A nanobody against a CcmA-like protein

The surface that this nanobody was modelled to cover was a patch of strands and adjoining loops, where glycines and alanines lay among charged side chains of both signs. It belonged to a Methanomicrobiales protein annotated as resembling CcmA, an integral membrane protein involved in cell shape determination. Everything said here about structures and binding came from computed predictions, and none of it was measured.

The target sequence, possibly one domain of the protein, was: MKVYRHGDTYIAPNGSFFDGNVKIDGNFIVPAETHVWGNMVVAGCLELGPGSTVGGSIEAASIVIGHDARIKGPVRVSETATICDNACLHSIRAGGDITLRPGVRIGDVNSAETIFVYGKVTSERLFGRAVKVYGI

The starting nanobody was: EVQLVESGGGLVQAGGSLRLSCAASGSDLGINVNRWYRQAPGKQRELVASISPSGKTDYVDSVKGRFTISRDNAENTLYLQMNSLKPEDTAVYYCWDFSVYSEEPGYWGQGTQVTVSS

Predicted starting complex, target first:
């Protein structure tokens, strides 16, 4: 497995494939259409590129999940999370704000802070300090 | 099983001080979001203070400058230092714990009564 490093940030090359679990002791940038079969544990911020898939769970400090990404396991984030358009997730828990963009499909959503919902989002339960809905 | 036990409440005259403690077991407060809430008779439970995993704090306006939330990670204990107490601060105070590793929306303590006399 080959990743590039710039300071505290690790970057997967285009076309990367991870056939197991991934643990990154820093921030991690994953490009579009990257596939991870196992679980991901990222000490810092995870940016998961559009159309990428994760077969297991994700733990990170914060996340940005690119549009049309698919995550089959639970996501746990100590700070904030942004889930971009049409992404499909199992569930998410965050200590900070969660932003759900239009077309997101997800199970339970739990935040200690605010859940922002933009447009049409399909979810099970939303538990937050506040839930703010914008658009249709 | 997460348990939160508050202590330090009581009766105090206006202008006085109290320090509330919340001892936690079954949860590591140092990686969680923790809060103090209060509920006066006949009123809804309201947020008083919050502390993030990184140690950032936030307060409701009515207690800013008078109350301080803090956490001792070695003792796994959350604190609320309450100074310049007013009769309006009379309420049951609750400790709250939110872990991303739990399936629950959050855990509550049993509460401790604070009564501020004029």
């Amino acid at each position: 497995m080959k990743v590039y490093r710039h300071g505290d940030t690790y970057i997967a090359p285009n076309g990367s494939f991870f056939d197991g679990n991934v643990k990154i002791d820093g921030n991690f940038i994953v490009p579009a259409e990257t596939h991870v079969w196992g679980n991901m544990v990222v000490a810092g911020c995870l940016e998961l590129g559009p159309g990428s898939t994760v077969g297991g769970s994700i733990e990170a400090a914060s996340i940005v999940i690119g549009h049309d990404a698919r995550i089959k396991g639970p996501v746990r984030v100590s700070e904030t999370a942004t889930i971009c358009d049409n992404a499909c997730l199992h569930s998410i828990r965050a200590g900070g704000d969660i932003t759900l963009r239009p077309g997101v499909r997800i199970g339970d959503v739990n935040s200690a802070e605010t859940i922002f919902v933009y447009g049409k989002v399909t979810s099970e339960r939303l538990f937050g300090r506040a839930v703010k809905v914008y658009g249709i | 099983e997460v348990q939160l036990v508050e202590s330090g409440g009581g009766l105090v005259q206006a202008g006085g001080s109290l320090r509330l403690s919340c001892a936690a077991s079954g949860s590591d407060l140092g990686i969680n979001v923790n809060r103090w809430y209060r509920q006066a008779p006949g009123k809804q439970r309201e947020l008083v203070a919050s502390i993030s995993p990184s140690g950032k704090t936030d307060y409701v306006d009515s207690v800013k400058g008078r109350f301080t939330i803090s956490r001792d990670n070695a003792e796994n204990t959350l604190y609320l230092q309450m100074n310049s107490l007013k009769p309006e601060d009379t309420a049951v105070y609750y400790c709250w714990d939110f872990s991303v590793y739990s399936e629950e929306p959050g855990y509550w303590g049993q509460g401790t009564q604070v009564t501020v006399s004029s």

Residues were numbered sequentially along each chain, without an antibody numbering scheme. Each candidate carried one or two swaps in the nanobody and was compared with the baseline, the best design so far. The first baseline was the starting nanobody, which the model could not place on the target with confidence.

We began with Glu104→Asp in CDR3, and predicted binding was reduced. The swap kept the negative charge on a shorter side chain, but neither design had a reliable pose, so no contact could explain the loss.

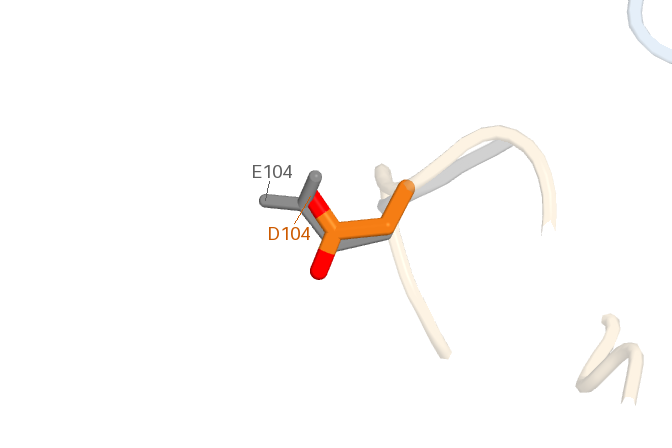
Glu104→Asp, with the old side chain gray and the new one orange; target residues, blue in close-ups, were too distant to draw here. These views use one predicted model apiece and draw its polar contacts as dashes; a bond that most other predictions lack is treated as absent in the text.

The next candidate paired Phe98→Tyr with Val100→Trp in CDR3, and the modelled interaction got weaker. With an added hydroxyl and a much larger side chain, the nanobody still had no settled position.

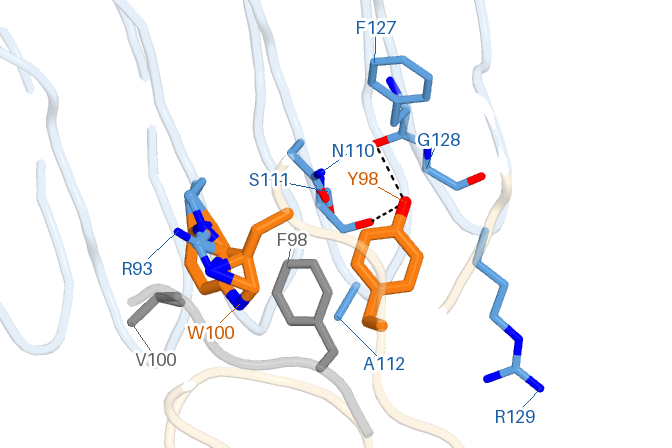
Phe98→Tyr and Val100→Trp, with target residues including Arg93, Asn110, Ala112 and Arg129.

In CDR1, Val33→Glu was computed to be unfavorable. It put a charge in place of a small hydrophobic group, but the placement remained too uncertain to suggest why that hurt.

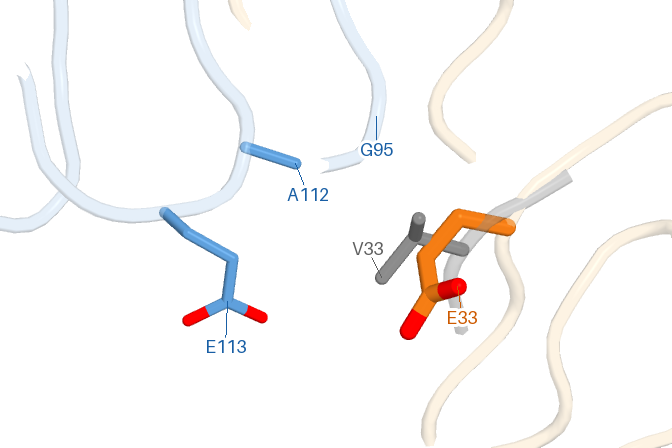
Val33→Glu, with target Gly95, Ala112 and Glu113.

Back in CDR3, Phe98→Asn came with Pro105→Ala, and computed binding went down. One swap removed an aromatic ring and the other a backbone restraint; there were no trustworthy contacts to interpret.

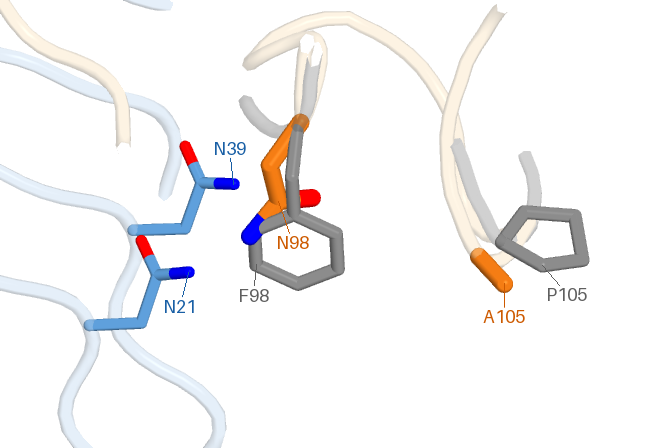
Phe98→Asn and Pro105→Ala, with target Asn21 and Asn39 and the earlier binder overlaid on the candidate's pose.

Phe98→Tyr returned alongside Val100→Ile, giving a candidate less likely to bind, by the model. These conservative changes left the pose unresolved.

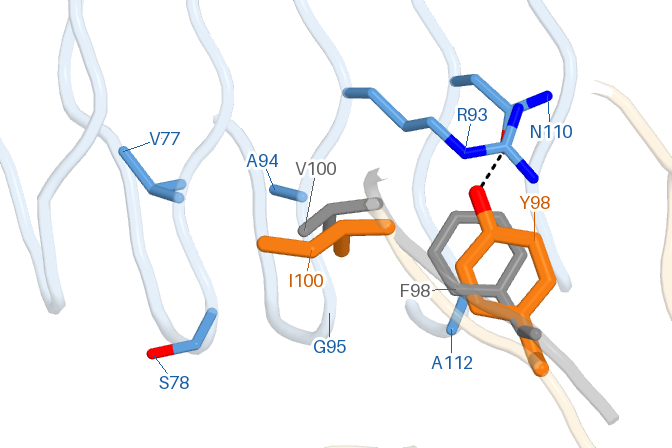
Phe98→Tyr and Val100→Ile, with target residues including Val77, Ser78, Arg93 and Ala112.

With Tyr101→Phe, also in CDR3, predicted binding was reduced. Only a hydroxyl was removed, and no dependable structure showed what it had been doing. The starting nanobody remained the baseline.

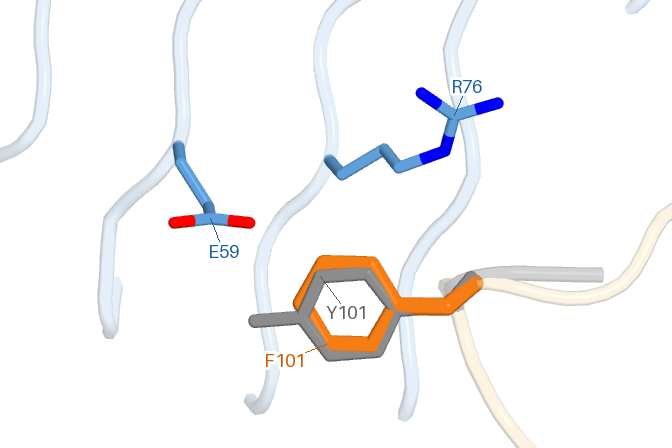
Tyr101→Phe, with target Glu59 and Arg76.

In CDR2, Lys56→Trp made the modelled interaction far stronger. The nanobody now took a defined position, with the tryptophan lying against target Gly26, Asn27, Ala43, Gly44 and Ala61. Glycines and alanines leave the backbone accessible, and a broad, rigid ring probably covered that patch better than a flexible, charged lysine could. This candidate became the baseline.

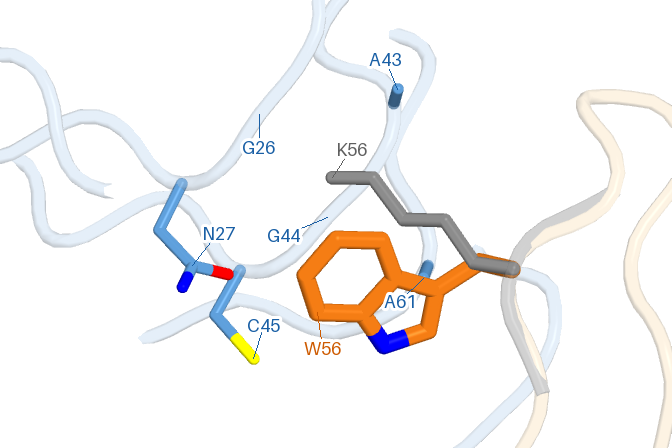
Lys56→Trp, with target residues including Gly26, Asn27, Ala43, Gly44 and Ala61 and the earlier binder overlaid on the candidate's pose.

Next came Tyr101→Trp with Glu103→Gly in CDR3, and computed binding fell steeply. In the baseline, Tyr101 had hydrogen-bonded to target Glu59 and rested against both Glu59 and Arg76, while the nanobody's Glu103 only grazed target Arg93 and Arg125. The candidate had no reliable pose. Losing the tyrosine hydroxyl may have mattered, as may losing an acid near two arginines, but the pair could not be separated.

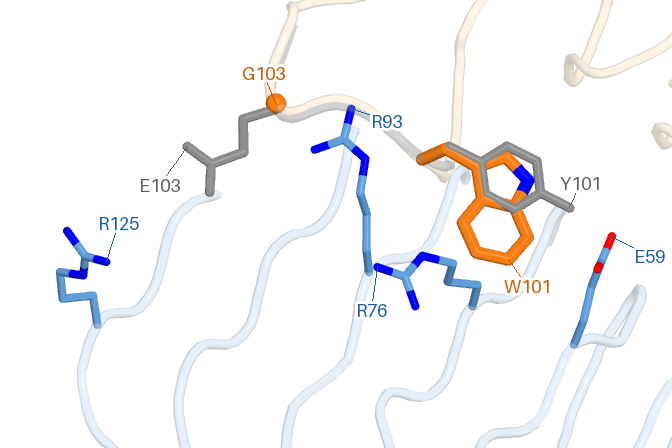
Tyr101→Trp and Glu103→Gly, with target Glu59, Arg76, Arg93 and Arg125.

Ser99→Gln, in the same loop, was computed to be highly unfavorable. The serine had made a backbone hydrogen bond to target Arg93, and with glutamine the model could no longer place the nanobody confidently. A backbone bond did not by itself explain a preference for serine; perhaps the longer side chain disturbed the loop's shape.

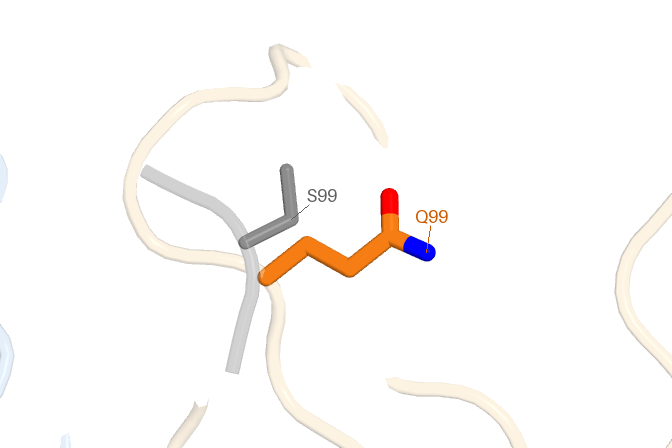
Ser99→Gln, with no target residue near enough to draw.

Another CDR3 pair, Val100→Leu and Gly106→Asp, greatly improved predicted binding. Valine had touched only target Arg76, whereas leucine lay along Arg76, Val77 and Ser78 and made a backbone hydrogen bond to Arg76. The nanobody's Gly106 had had no steady partner, whereas aspartate formed a salt bridge with target Arg129. Both the longer hydrophobic reach and the charge pairing plausibly helped, and both swaps joined Trp56 in the baseline.

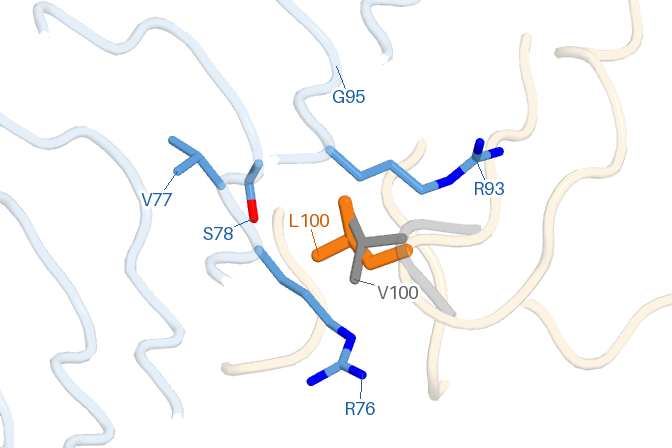
Val100→Leu, with target Arg76, Val77, Ser78, Arg93 and Gly95.

Trp56→Lys restored the original CDR2 residue, and the modelled interaction got much weaker. Lysine made no lasting contact in place of the ring's hold on the glycine and alanine patch, and the nanobody shifted. Its Val33 moved from target Ser78 to Gly95 and Ala112. Its Arg35 lost a salt bridge with target Glu79 and traded a hydrogen bond to the Ser78 backbone for one to the Ala112 backbone. Trp56, which was kept, thus appeared to set the position of the wider interface.

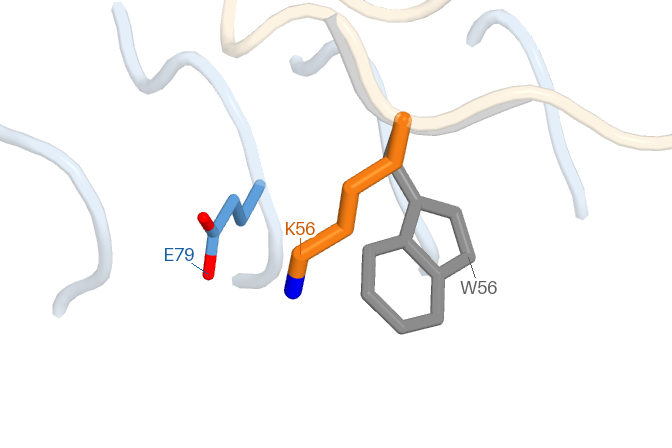
Trp56→Lys, with target Glu79 and the earlier binder overlaid on the candidate's pose.

With Ile31→Arg in CDR1 and Ser54→Thr in CDR2, computed binding went up. Neither residue at position 31 touched the target consistently. At position 54, serine had rested on target Ala43, while threonine only brushed Val41, Ala43 and Glu59. These contacts offered no clear reason for the gain, and the two swaps entered the baseline together.

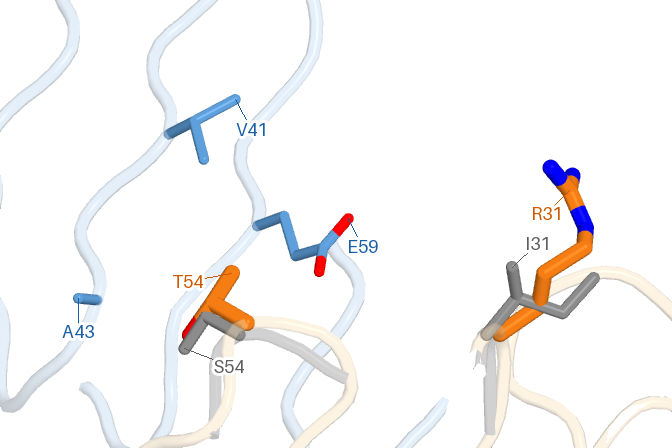
Ser54→Thr and Ile31→Arg, with target Val41, Ala43 and Glu59.

Leu100→Ala in CDR3 left the nanobody far less likely to bind, by the model. Leucine had spanned target Arg76, Val77 and Ser78, and with alanine the pose became uncertain. A lone methyl group was probably too short to cover that stretch.

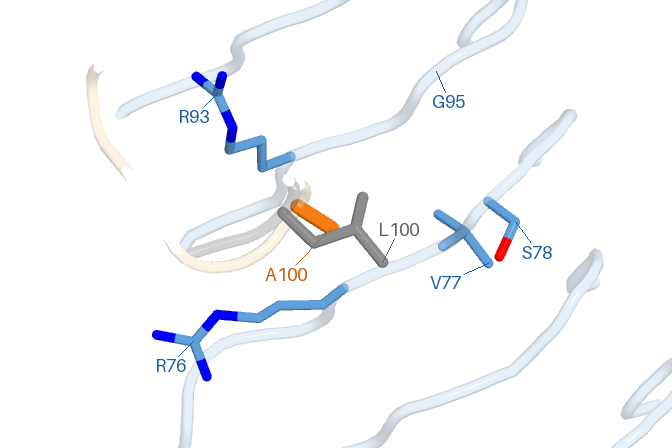
Leu100→Ala, with target Arg76, Val77, Ser78, Arg93 and Gly95.

Ser50→Arg in CDR2, together with Asp106→Trp in CDR3, sharply reduced predicted binding. The serine had hydrogen-bonded to target Glu79, and the aspartate had paired with target Arg129; the candidate had no dependable placement. Arginine may have been too bulky despite its attraction to glutamate, and tryptophan could not supply a salt bridge, so either or both could have been responsible.

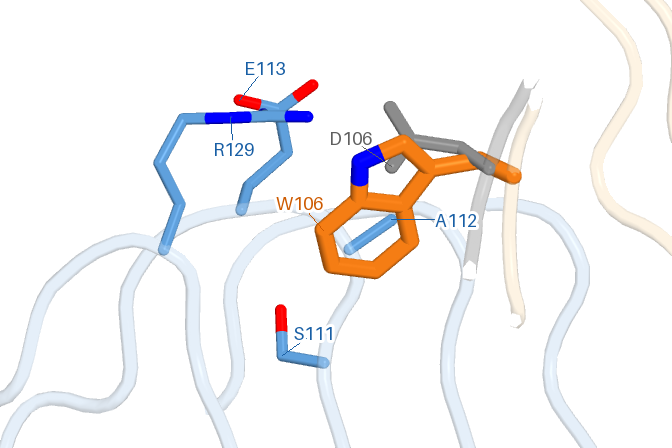
Asp106→Trp, with target Ser111, Ala112, Glu113 and Arg129 and the candidate overlaid on the earlier design's pose.

When Leu100→Val was made in CDR3, computed binding went down. Valine still leaned on target Arg76, but the backbone hydrogen bond and the contacts with Val77 and Ser78 were gone. Because the nanobody kept Asp106, this comparison isolated a contribution from leucine. Valine cost less than alanine had, consistent with a site that rewarded hydrophobic reach, and the baseline stood.

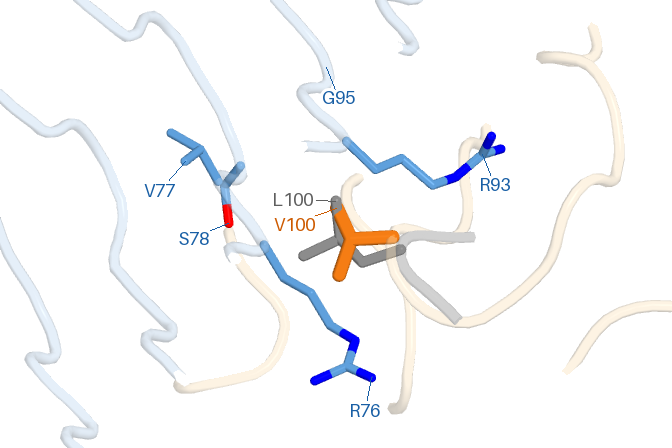
Leu100→Val, with target Arg76, Val77, Ser78, Arg93 and Gly95.

The best design overall carried Ile31→Arg, Ser54→Thr, Lys56→Trp, Val100→Leu and Gly106→Asp. It had a confidently predicted interface and was, by the model, far more likely to bind than the starting nanobody.

Its sequence was: EVQLVESGGGLVQAGGSLRLSCAASGSDLGRNVNRWYRQAPGKQRELVASISPTGWTDYVDSVKGRFTISRDNAENTLYLQMNSLKPEDTAVYYCWDFSLYSEEPDYWGQGTQVTVSS

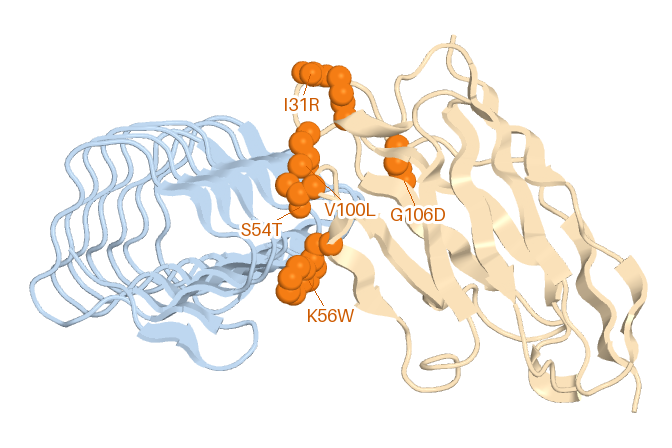
The whole final complex, with the target pale blue, the binder pale orange and the side chains that differed from the start as orange spheres.

So what did this target want from a binder? The predictions most clearly favored a broad aromatic ring at nanobody position 56, over the target's glycine and alanine patch, and a hydrophobic side chain with leucine's reach at position 100, along target Arg76 to Ser78. In the final model, the nanobody's Phe98 also covered target Arg93 to Gly95 and Ala112, and its Tyr101 offered a hydrogen bond to target Glu59. Its Ser99, Ser102 and Glu104 made backbone hydrogen bonds to target Arg93.

Around that core, the favored design mostly matched charges. Nanobody Arg35 paired with target Glu79 and Glu113, which also took hydrogen bonds from nanobody Ser50 and Tyr37, respectively. Acids at positions 103 and 106 met target Arg125 and Arg129, although the first also sat near the like charge of target Asp108. Arg31 and Thr54 in the nanobody were supported only as a pair.

The predictions argued against lysine at 56, shorter side chains at 100 and glutamine in place of the small serine at 99. With less certainty about the individual swaps, they also disfavored adding bulk at 50 or 101 and giving up the acids at 103 or 106.